User: A phenylalanine on a helix, beside a short strand, is the landmark of this site on a Bacteroidota erythromycin biosynthesis protein CIII-like C-terminal domain-containing protein. How does my nanobody meet it?

Target sequence: MPRADIYITNGGYGGTLLAIQHGLPMVAAGINEGKNEICARIGYFKLGIDLKTEKPTPQKIRMAVKNIFSNPEYKKNVEKLRNQFRQYNTNKLAADHILNLVEK

Starting nanobody: QVQLVESGGGLVQAGDSLRLACAASGITSSIKSVGWFRQAPGKEREYIARIYISIGMTYYADSVKGRYTISRDNAKNTAYLQMNSLKPEDTANYYCAADTRNRISRGGFTDDYWGQGTQVTVSS

Computed backbone of the complex, before any changes:
């Protein structure tokens, strides 16, 4: 069965974790309610592209999708993190792992 | 909840054109993309086209690329599949489907809502 290749998210914590668990790179667009921090981490770790807006234009989304499809590192990064999640088997431990990548 | 109704099927000759319509009703603001599938007797269902409503992206399977065009009339909540240069091999039940999730795929997915189908028969 064909599956999704890219997830479009507003940076919600649960949706971000679900996308990682499914190995899906993301197009992230969210600012409010702390979502800009999750979106910034998605972009920094190249799990996807952070559009840095609450209201992305169709053109920005299309360009981000094209860029993700052209660069296999996004998928590889998400799959690597997914495998780390499976190894630790907790949401808290996985979240701490993401935060520790920034600290180093 | 969303309801989808296909129309525009029928019997045509090889080389003809036909336009299918997929009219959506119910909570149509939840629809993020509309896809078209077809199934010939005894064969697996084939994913053939999709339109992503807000971003305007389209997808076509290689089997129909260049011959089929998907479009949408937002005011009527209706997606269209224009089928040109029809061949006997295009004979199938055609289904539209709607997905409500914010996702992109170059293949198909399991859509949330499905129409009942409309038959297209292409005679030689």
């Amino acid at each position: 069965m064909p599956r999704a290749d890219i997830y479009i998210t507003n940076g919600g914590y649960g949706g971000t974790l679900l996308a990682i668990q499914h190995g899906l790179p993301m197009v992230a667009a969210g600012i409010n309610e702390g979502k800009n921090e999750i979106c910034a981490r998605i972009g920094y770790f190249k799990l996807g592209i952070d559009l840095k807006t609450e209201k992305p234009t169709p053109q920005k989304i299309r360009m981000a999708v094209k860029n993700i499809f052209s660069n296999p590192e996004y998928k590889k990064n998400v799959e690597k993190l997914r495998n780390q999640f499976r190894q630790y088997n907790t949401n808290k431990l996985a979240a701490d792992h993401i935060l520790n990548l920034v600290e180093k | 909840q969303v309801q989808l109704v296909e129309s525009g099927g029928g019997l045509v000759q090889a080389g003809d054109s036909l336009r299918l319509a997929c009219a959506a009703s119910g909570i149509t603001s939840s629809i993020k993309s509309v896809g078209w599938f077809r199934q010939a007797p005894g064969k697996e269902r084939e994913y053939i086209a999709r339109i992503y409503i807000s971003i305007g992206m389209t997808y076509y399977a290689d089997s129909v690329k260049g011959r089929y065009t998907i479009s949408r009339d937002n005011a009527k909540n209706t997606a269209y599949l224009q089928m040109n240069s029809l061949k006997p091999e295009d004979t199938a039940n055609y289904y539209c489907a709607a997905d409500t999730r914010n996702r992109i795929s170059r293949g198909g997915f399991t859509d949330d809502y499905w129409g009942q189908g409309t038959q297209v028969t292409v005679s030689s």

Reply: Every structure and outcome here is a prediction, with no measured affinity behind it. Numbering runs sequentially along each chain, without an antibody scheme.

The binder's CDR3 lies along that strand, pairing backbones through N102 with target I8 and through I104 with target D5 and I6. The I104 side chain nestles against target I8, V65 and the phenylalanine, F69. From CDR2, I55 and M57 rest on the target helix at P58, I61, R62 and V65. Each variant is compared with the incumbent, the best design so far.

User: What does S105D do in CDR3?

Reply: It ranks far worse than the start. Serine hydrogen-bonds to the backbone of target R3 and sits against A4, whereas the aspartate variant cannot be placed reliably. A carboxylate cannot donate a hydrogen bond as a hydroxyl can, which may be the problem.

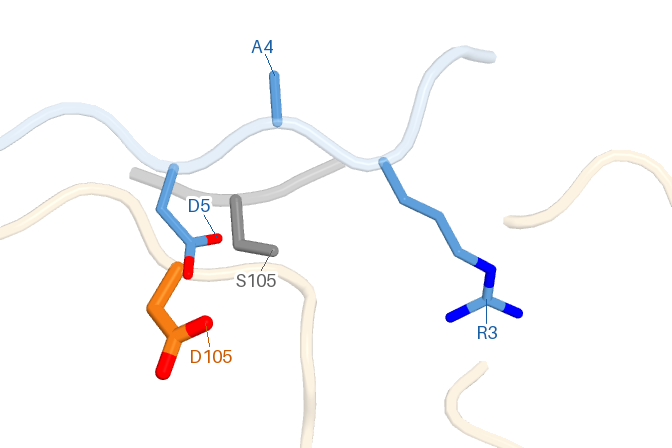
S105D beside target R3, A4 and D5, with the old side chain gray, the new one orange and target residues blue. In every panel, a dashed line is a polar contact in that particular model; the discussion ignores those that don't recur across predictions.

User: And I55V, in CDR2?

Reply: This variant also ranks far worse. Isoleucine contacts target P58 and I61 while its backbone bonds to R62, but with valine no dependable pose emerges. Being a carbon shorter, valine probably lacks the reach for this hydrophobic patch.

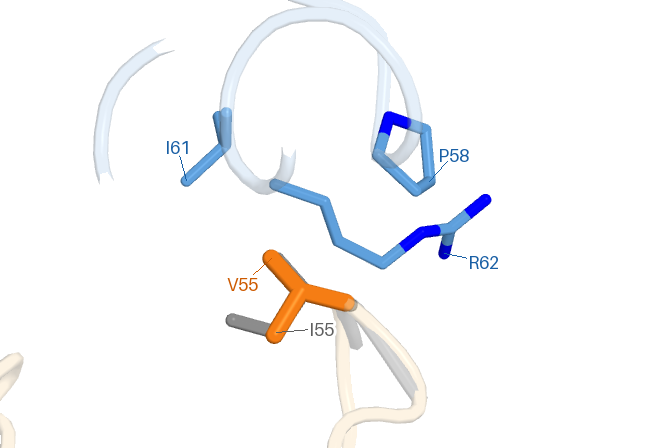
I55V laid onto the earlier design's pose, with target P58, I61 and R62.

User: What about reversing a CDR3 charge with R103D?

Reply: The ranking is far worse. Arginine leans on target A4, and the aspartate variant has no convincing placement. A short, charged side chain is plausibly a poor partner for alanine's methyl group.

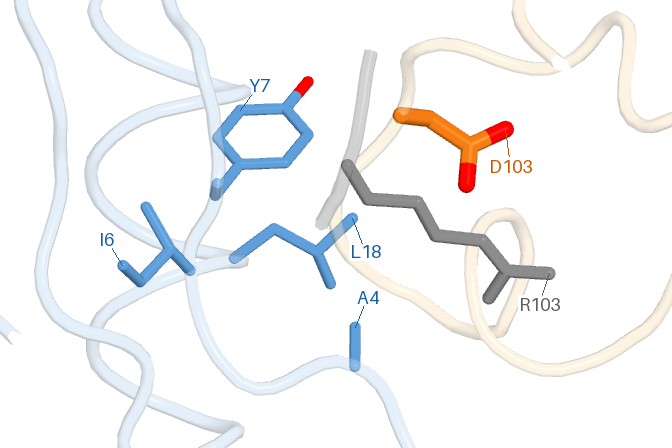
R103D overlaid on the earlier design's pose, near target A4, I6 and Y7.

User: How does I104M fare?

Reply: It ranks far worse. Isoleucine combines backbone pairing with side-chain contacts to target I8, V65 and F69, and methionine leaves the pose uncertain. Both are hydrophobic, so isoleucine's stiffer, branched shape seems to matter.

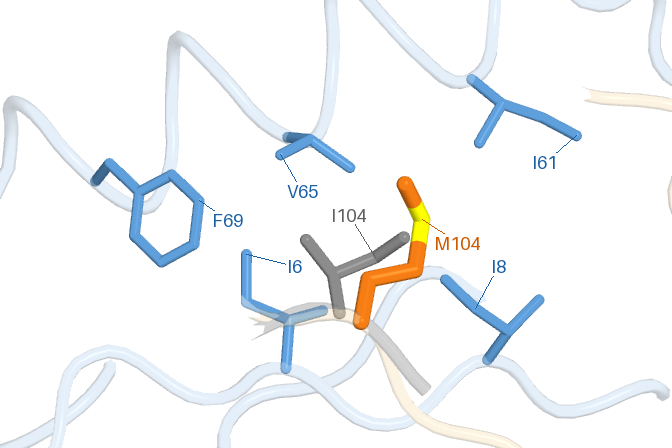
I104M among target I6, I8, V65 and F69.

User: Does N102Y change anything?

Reply: Yes, it ranks worse. Tyrosine keeps both the backbone hydrogen bond and the packing that asparagine has with target I8, so the contacts do not explain the drop.

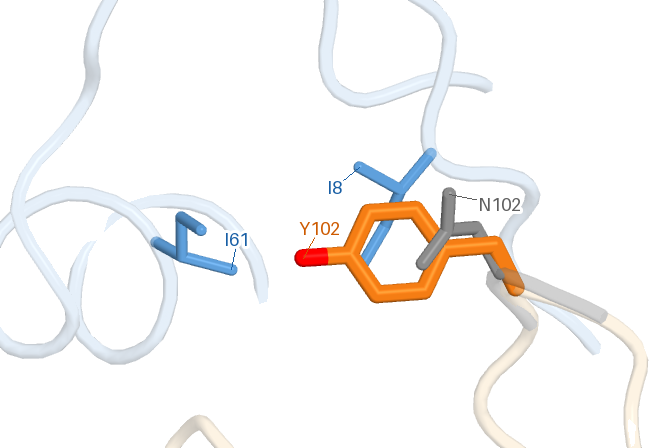
N102Y with target I8 and I61.

User: What happens with G108Y, further along CDR3?

Reply: That substitution ranks worse. Glycine grazes target R3, while tyrosine finds no lasting contact. The ring may disturb the loop's shape while offering nothing in return.

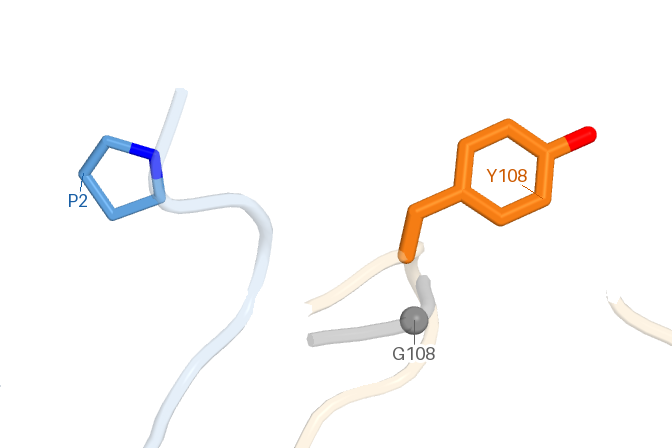
G108Y near target P2.

User: And R106L?

Reply: Leucine here ranks far worse. Arginine lies against target F69 and bonds through its backbone to D5, but the variant has no trustworthy pose. Leucine could in principle suit the ring, so the missing ingredient may be length or a positive charge near the aspartate.

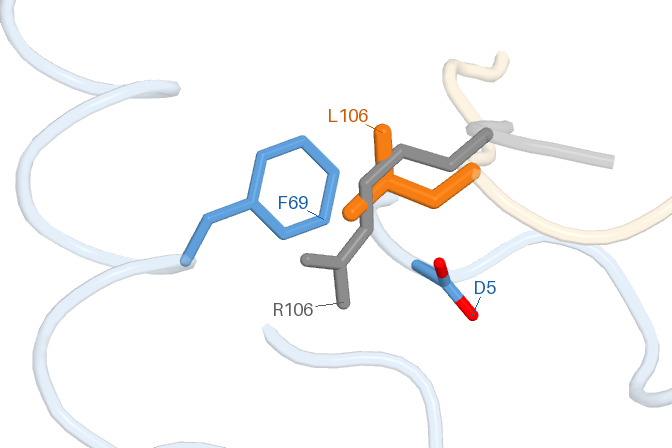
R106L alongside target D5 and F69.

User: What does an aromatic ring do in I104F?

Reply: It ranks far worse. Isoleucine's fit against target I8, V65 and F69 gives way to an unresolved placement. Phenylalanine is probably too bulky for the space between strand and helix.

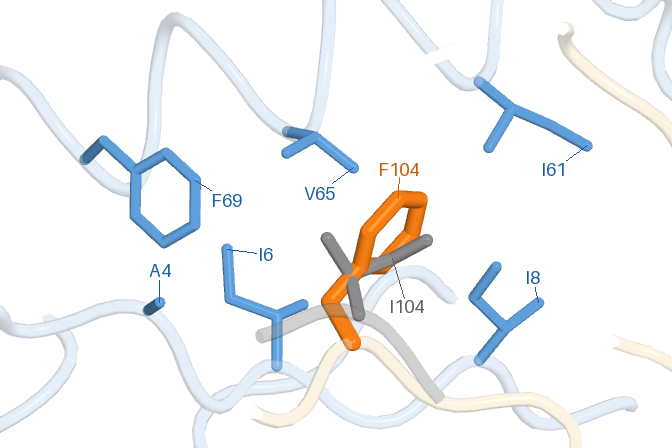
I104F surrounded by target I6, I8, V65 and F69.

User: And the same side chain in R106F?

Reply: This too ranks far worse. Arginine meets target D5 and F69, whereas the phenylalanine variant settles nowhere with confidence. The chance to stack two rings apparently does not replace what arginine supplies.

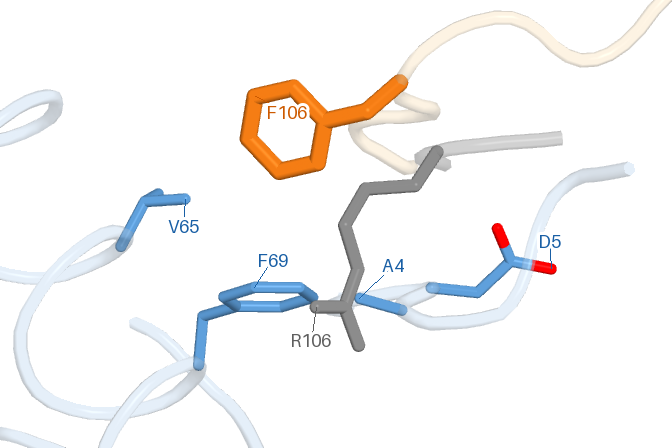
R106F with target D5, V65 and F69.

User: How about I104N?

Reply: Asparagine ranks far worse, leaving the starting design as the incumbent. No reliable pose remains to compare with isoleucine's. Burying an amide among target I8, V65 and F69 would likely cost it hydrogen bonds to water with little compensation.

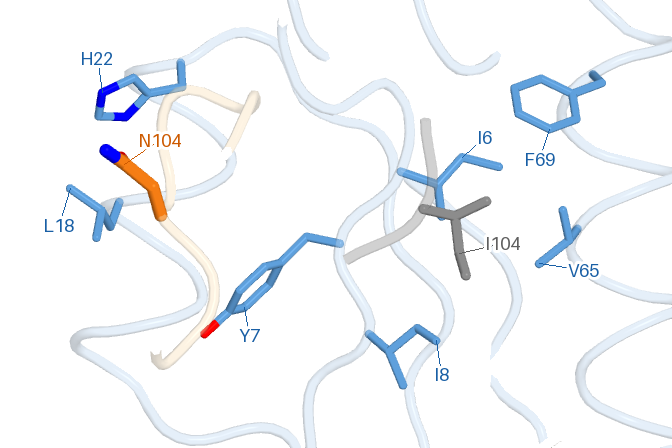
I104N laid onto the earlier design's pose, with target I6, Y7, I8, V65 and F69.

User: What comes of R103I?

Reply: It ranks better and becomes the incumbent. Isoleucine rests on target A4 just as arginine does, so the contacts alone do not account for the gain. A nonpolar, beta-branched residue may suit both that methyl group and the extended backbone that strand pairing needs, which would also fit aspartate's poor showing.

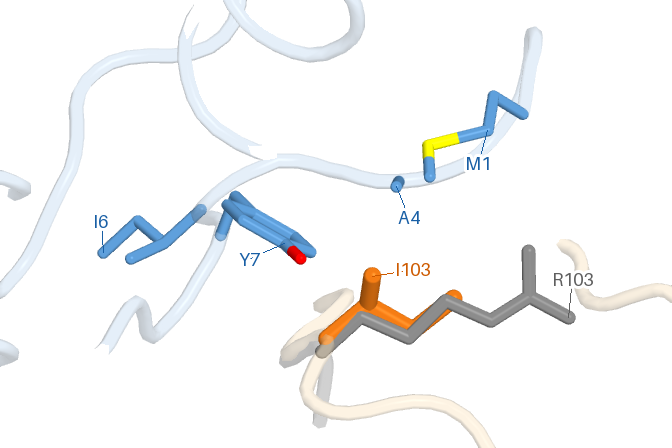
R103I beside target M1, A4, I6 and Y7.

User: With R103I in place, what does F109I do?

Reply: The variant ranks better, so F109I is carried forward too. Either side chain at this CDR3 position only brushes target R3. The smaller one might be easier for the loop to accommodate, but the contacts offer no clear reason.

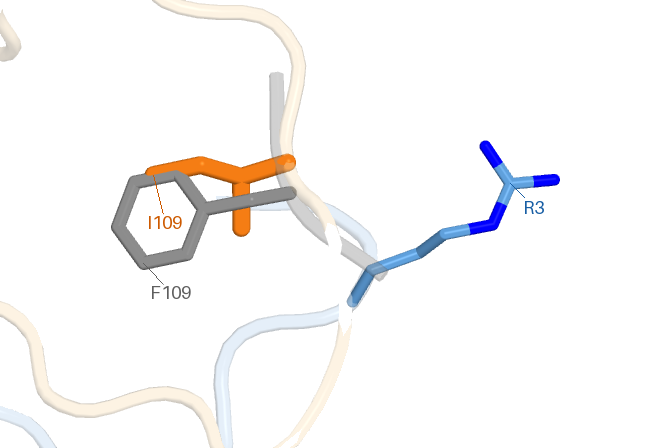
F109I next to target R3.

User: And adding I55L in CDR2?

Reply: Leucine ranks better and joins R103I and F109I in the incumbent. Just before this substitution, isoleucine contacts target I61 but no longer P58. Leucine reaches both and keeps the backbone bond to R62, and elsewhere binder I109 now settles against target R3. Together with the valine result, this suggests that bulk farther from the backbone fits the helix well.

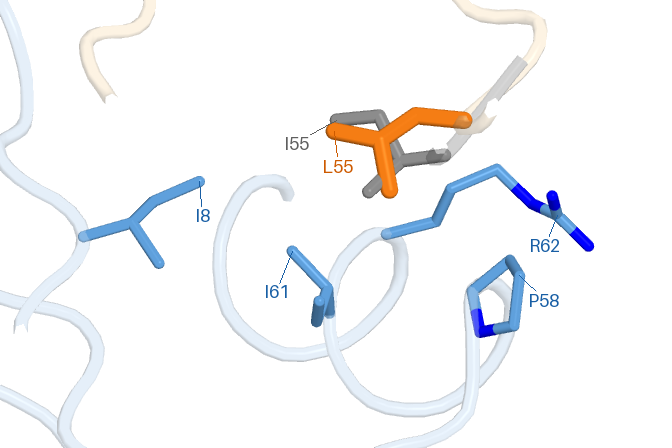
I55L with target P58, I61 and R62.

User: How does I104T do on that background?

Reply: It ranks far worse. The incumbent's isoleucine engages target I6, I8, V65 and F69, while threonine yields no credible pose. Threonine keeps the beta branch but is smaller and polar, so branching alone appears insufficient.

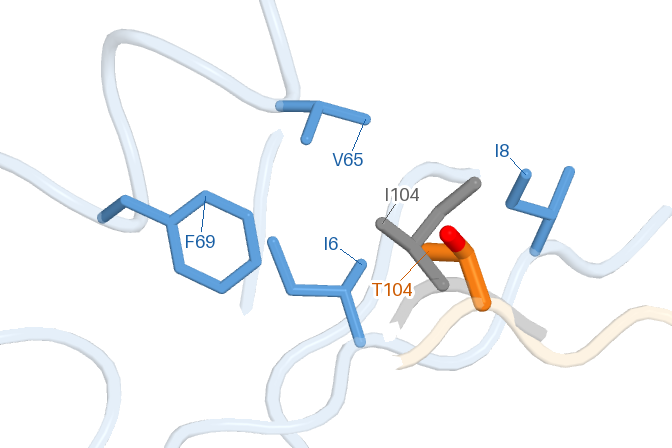
I104T amid target I6, I8, V65 and F69.

User: What about T110D in CDR3?

Reply: It ranks about the same, and the incumbent keeps threonine. A glancing contact with target M1 is exchanged for an equally faint one with P2. The position seems too peripheral for the added charge to count for much.

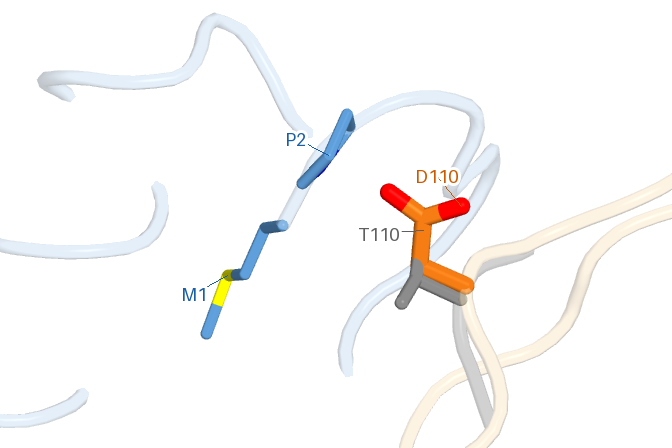
T110D near target M1 and P2.

User: What is the effect of Y59G in CDR2?

Reply: The variant ranks worse. In the incumbent, tyrosine leans against target F69, and glycine has no persistent contact with the target. Losing that ring-to-ring packing is the likely cost.

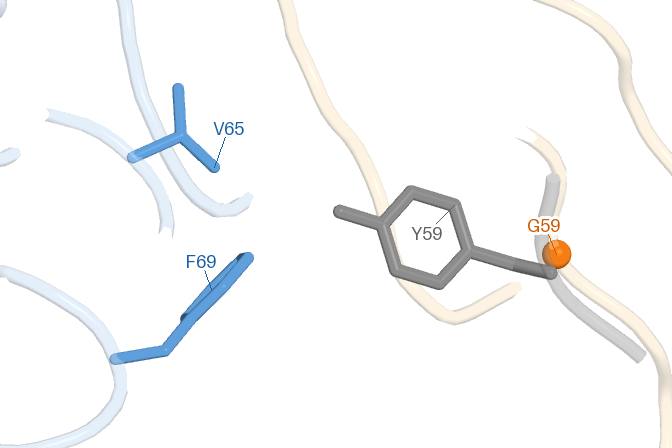
Y59G with target V65 and F69.

User: And G108L?

Reply: Far worse is how it ranks. Glycine skims target R3 and leucine skims P2 and R3, a difference too small to explain the fall. Since tyrosine also loses ground here, the loop may depend on glycine's small size or backbone freedom.

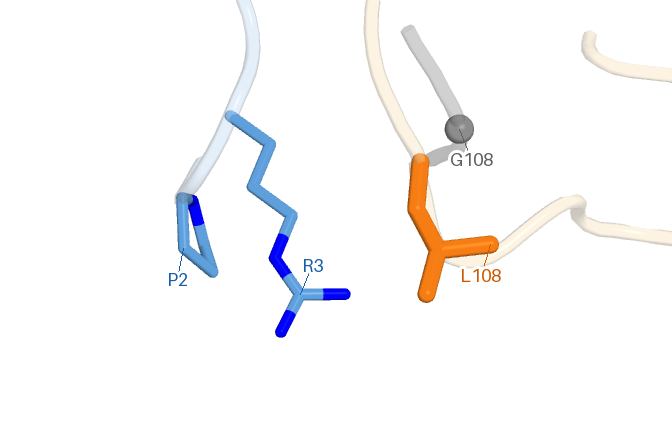
G108L beside target P2 and R3.

User: Where does R106S land?

Reply: It ranks far worse. The incumbent's arginine forms a salt bridge and a backbone hydrogen bond with target D5 and lies against F69. Serine keeps the backbone bond and makes its own hydrogen bond to D5, but loses the salt bridge and the ring contact. Taken with leucine and phenylalanine, this points to a need for charge and reach together.

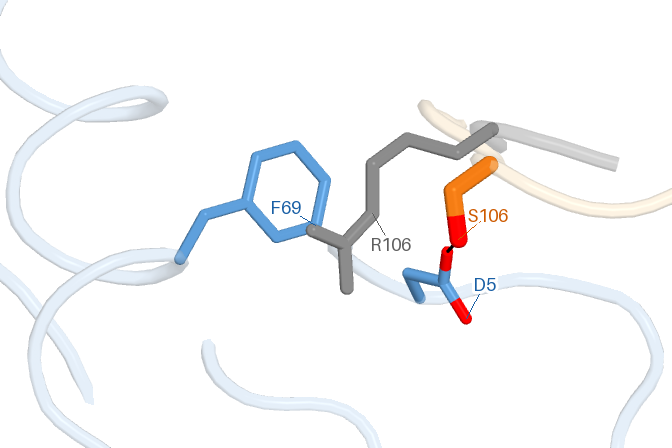
R106S alongside target D5 and F69.

User: What does I103V do?

Reply: Valine ranks worse, so isoleucine stays. Both touch target A4, and valine even adds Y7, so the contacts leave the result unexplained. Isoleucine's extra carbon may simply bury more nonpolar surface.

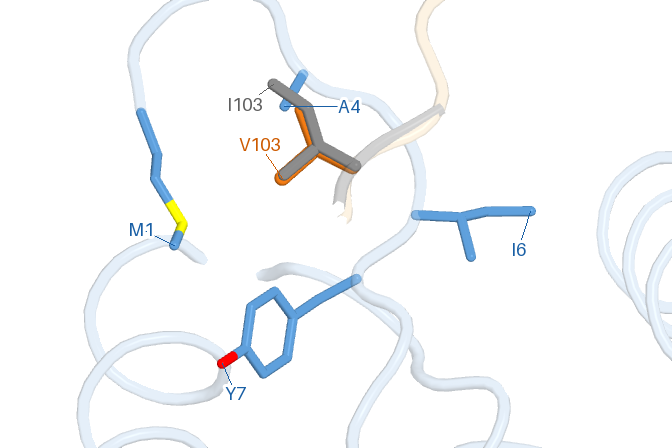
I103V with target M1, A4, I6 and Y7.

User: Which design comes out best overall?

Reply: The one carrying I55L, R103I and F109I. It ranks far better than the start, and its interface is predicted with confidence.

Final nanobody: QVQLVESGGGLVQAGDSLRLACAASGITSSIKSVGWFRQAPGKEREYIARIYISLGMTYYADSVKGRYTISRDNAKNTAYLQMNSLKPEDTANYYCAADTRNIISRGGITDDYWGQGTQVTVSS

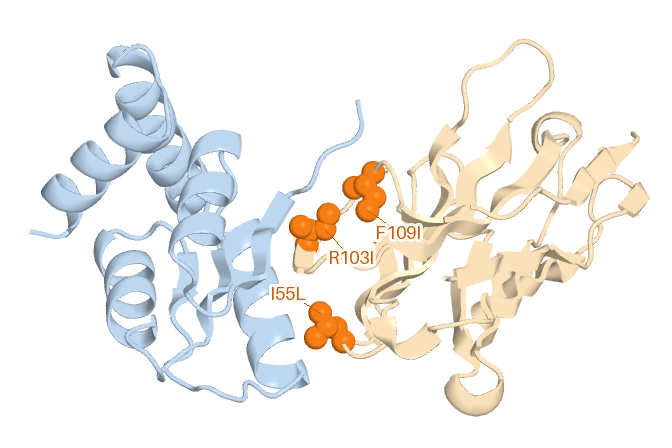
The whole final complex, with the target pale blue, the binder pale orange and side chains that differ from the start as orange spheres.

User: So what does this target want from a binder?

Reply: The predictions favor a CDR3 that pairs its backbone with the target strand from D5 to I8, while CDR2 covers the neighboring helix. At the center, binder position 104 calls for isoleucine against target I6, I8, V65 and F69. Position 106 favors arginine, which spans target D5 and F69, and 105 favors serine for its bond to the backbone of target R3.

Around that core, the preferred binder side chains are largely hydrophobic: isoleucine at 103 on target A4, isoleucine at 109 by target R3, leucine at 55 on target P58 and I61, and tyrosine at 59 on target F69.

On the binder, the predictions argue against flexible, aromatic or polar replacements at 104, aspartate at 103 or 105, and giving up arginine at 106. They also disfavor smaller side chains at 55, 59 or 103, tyrosine at 102, and bulk in place of glycine at 108.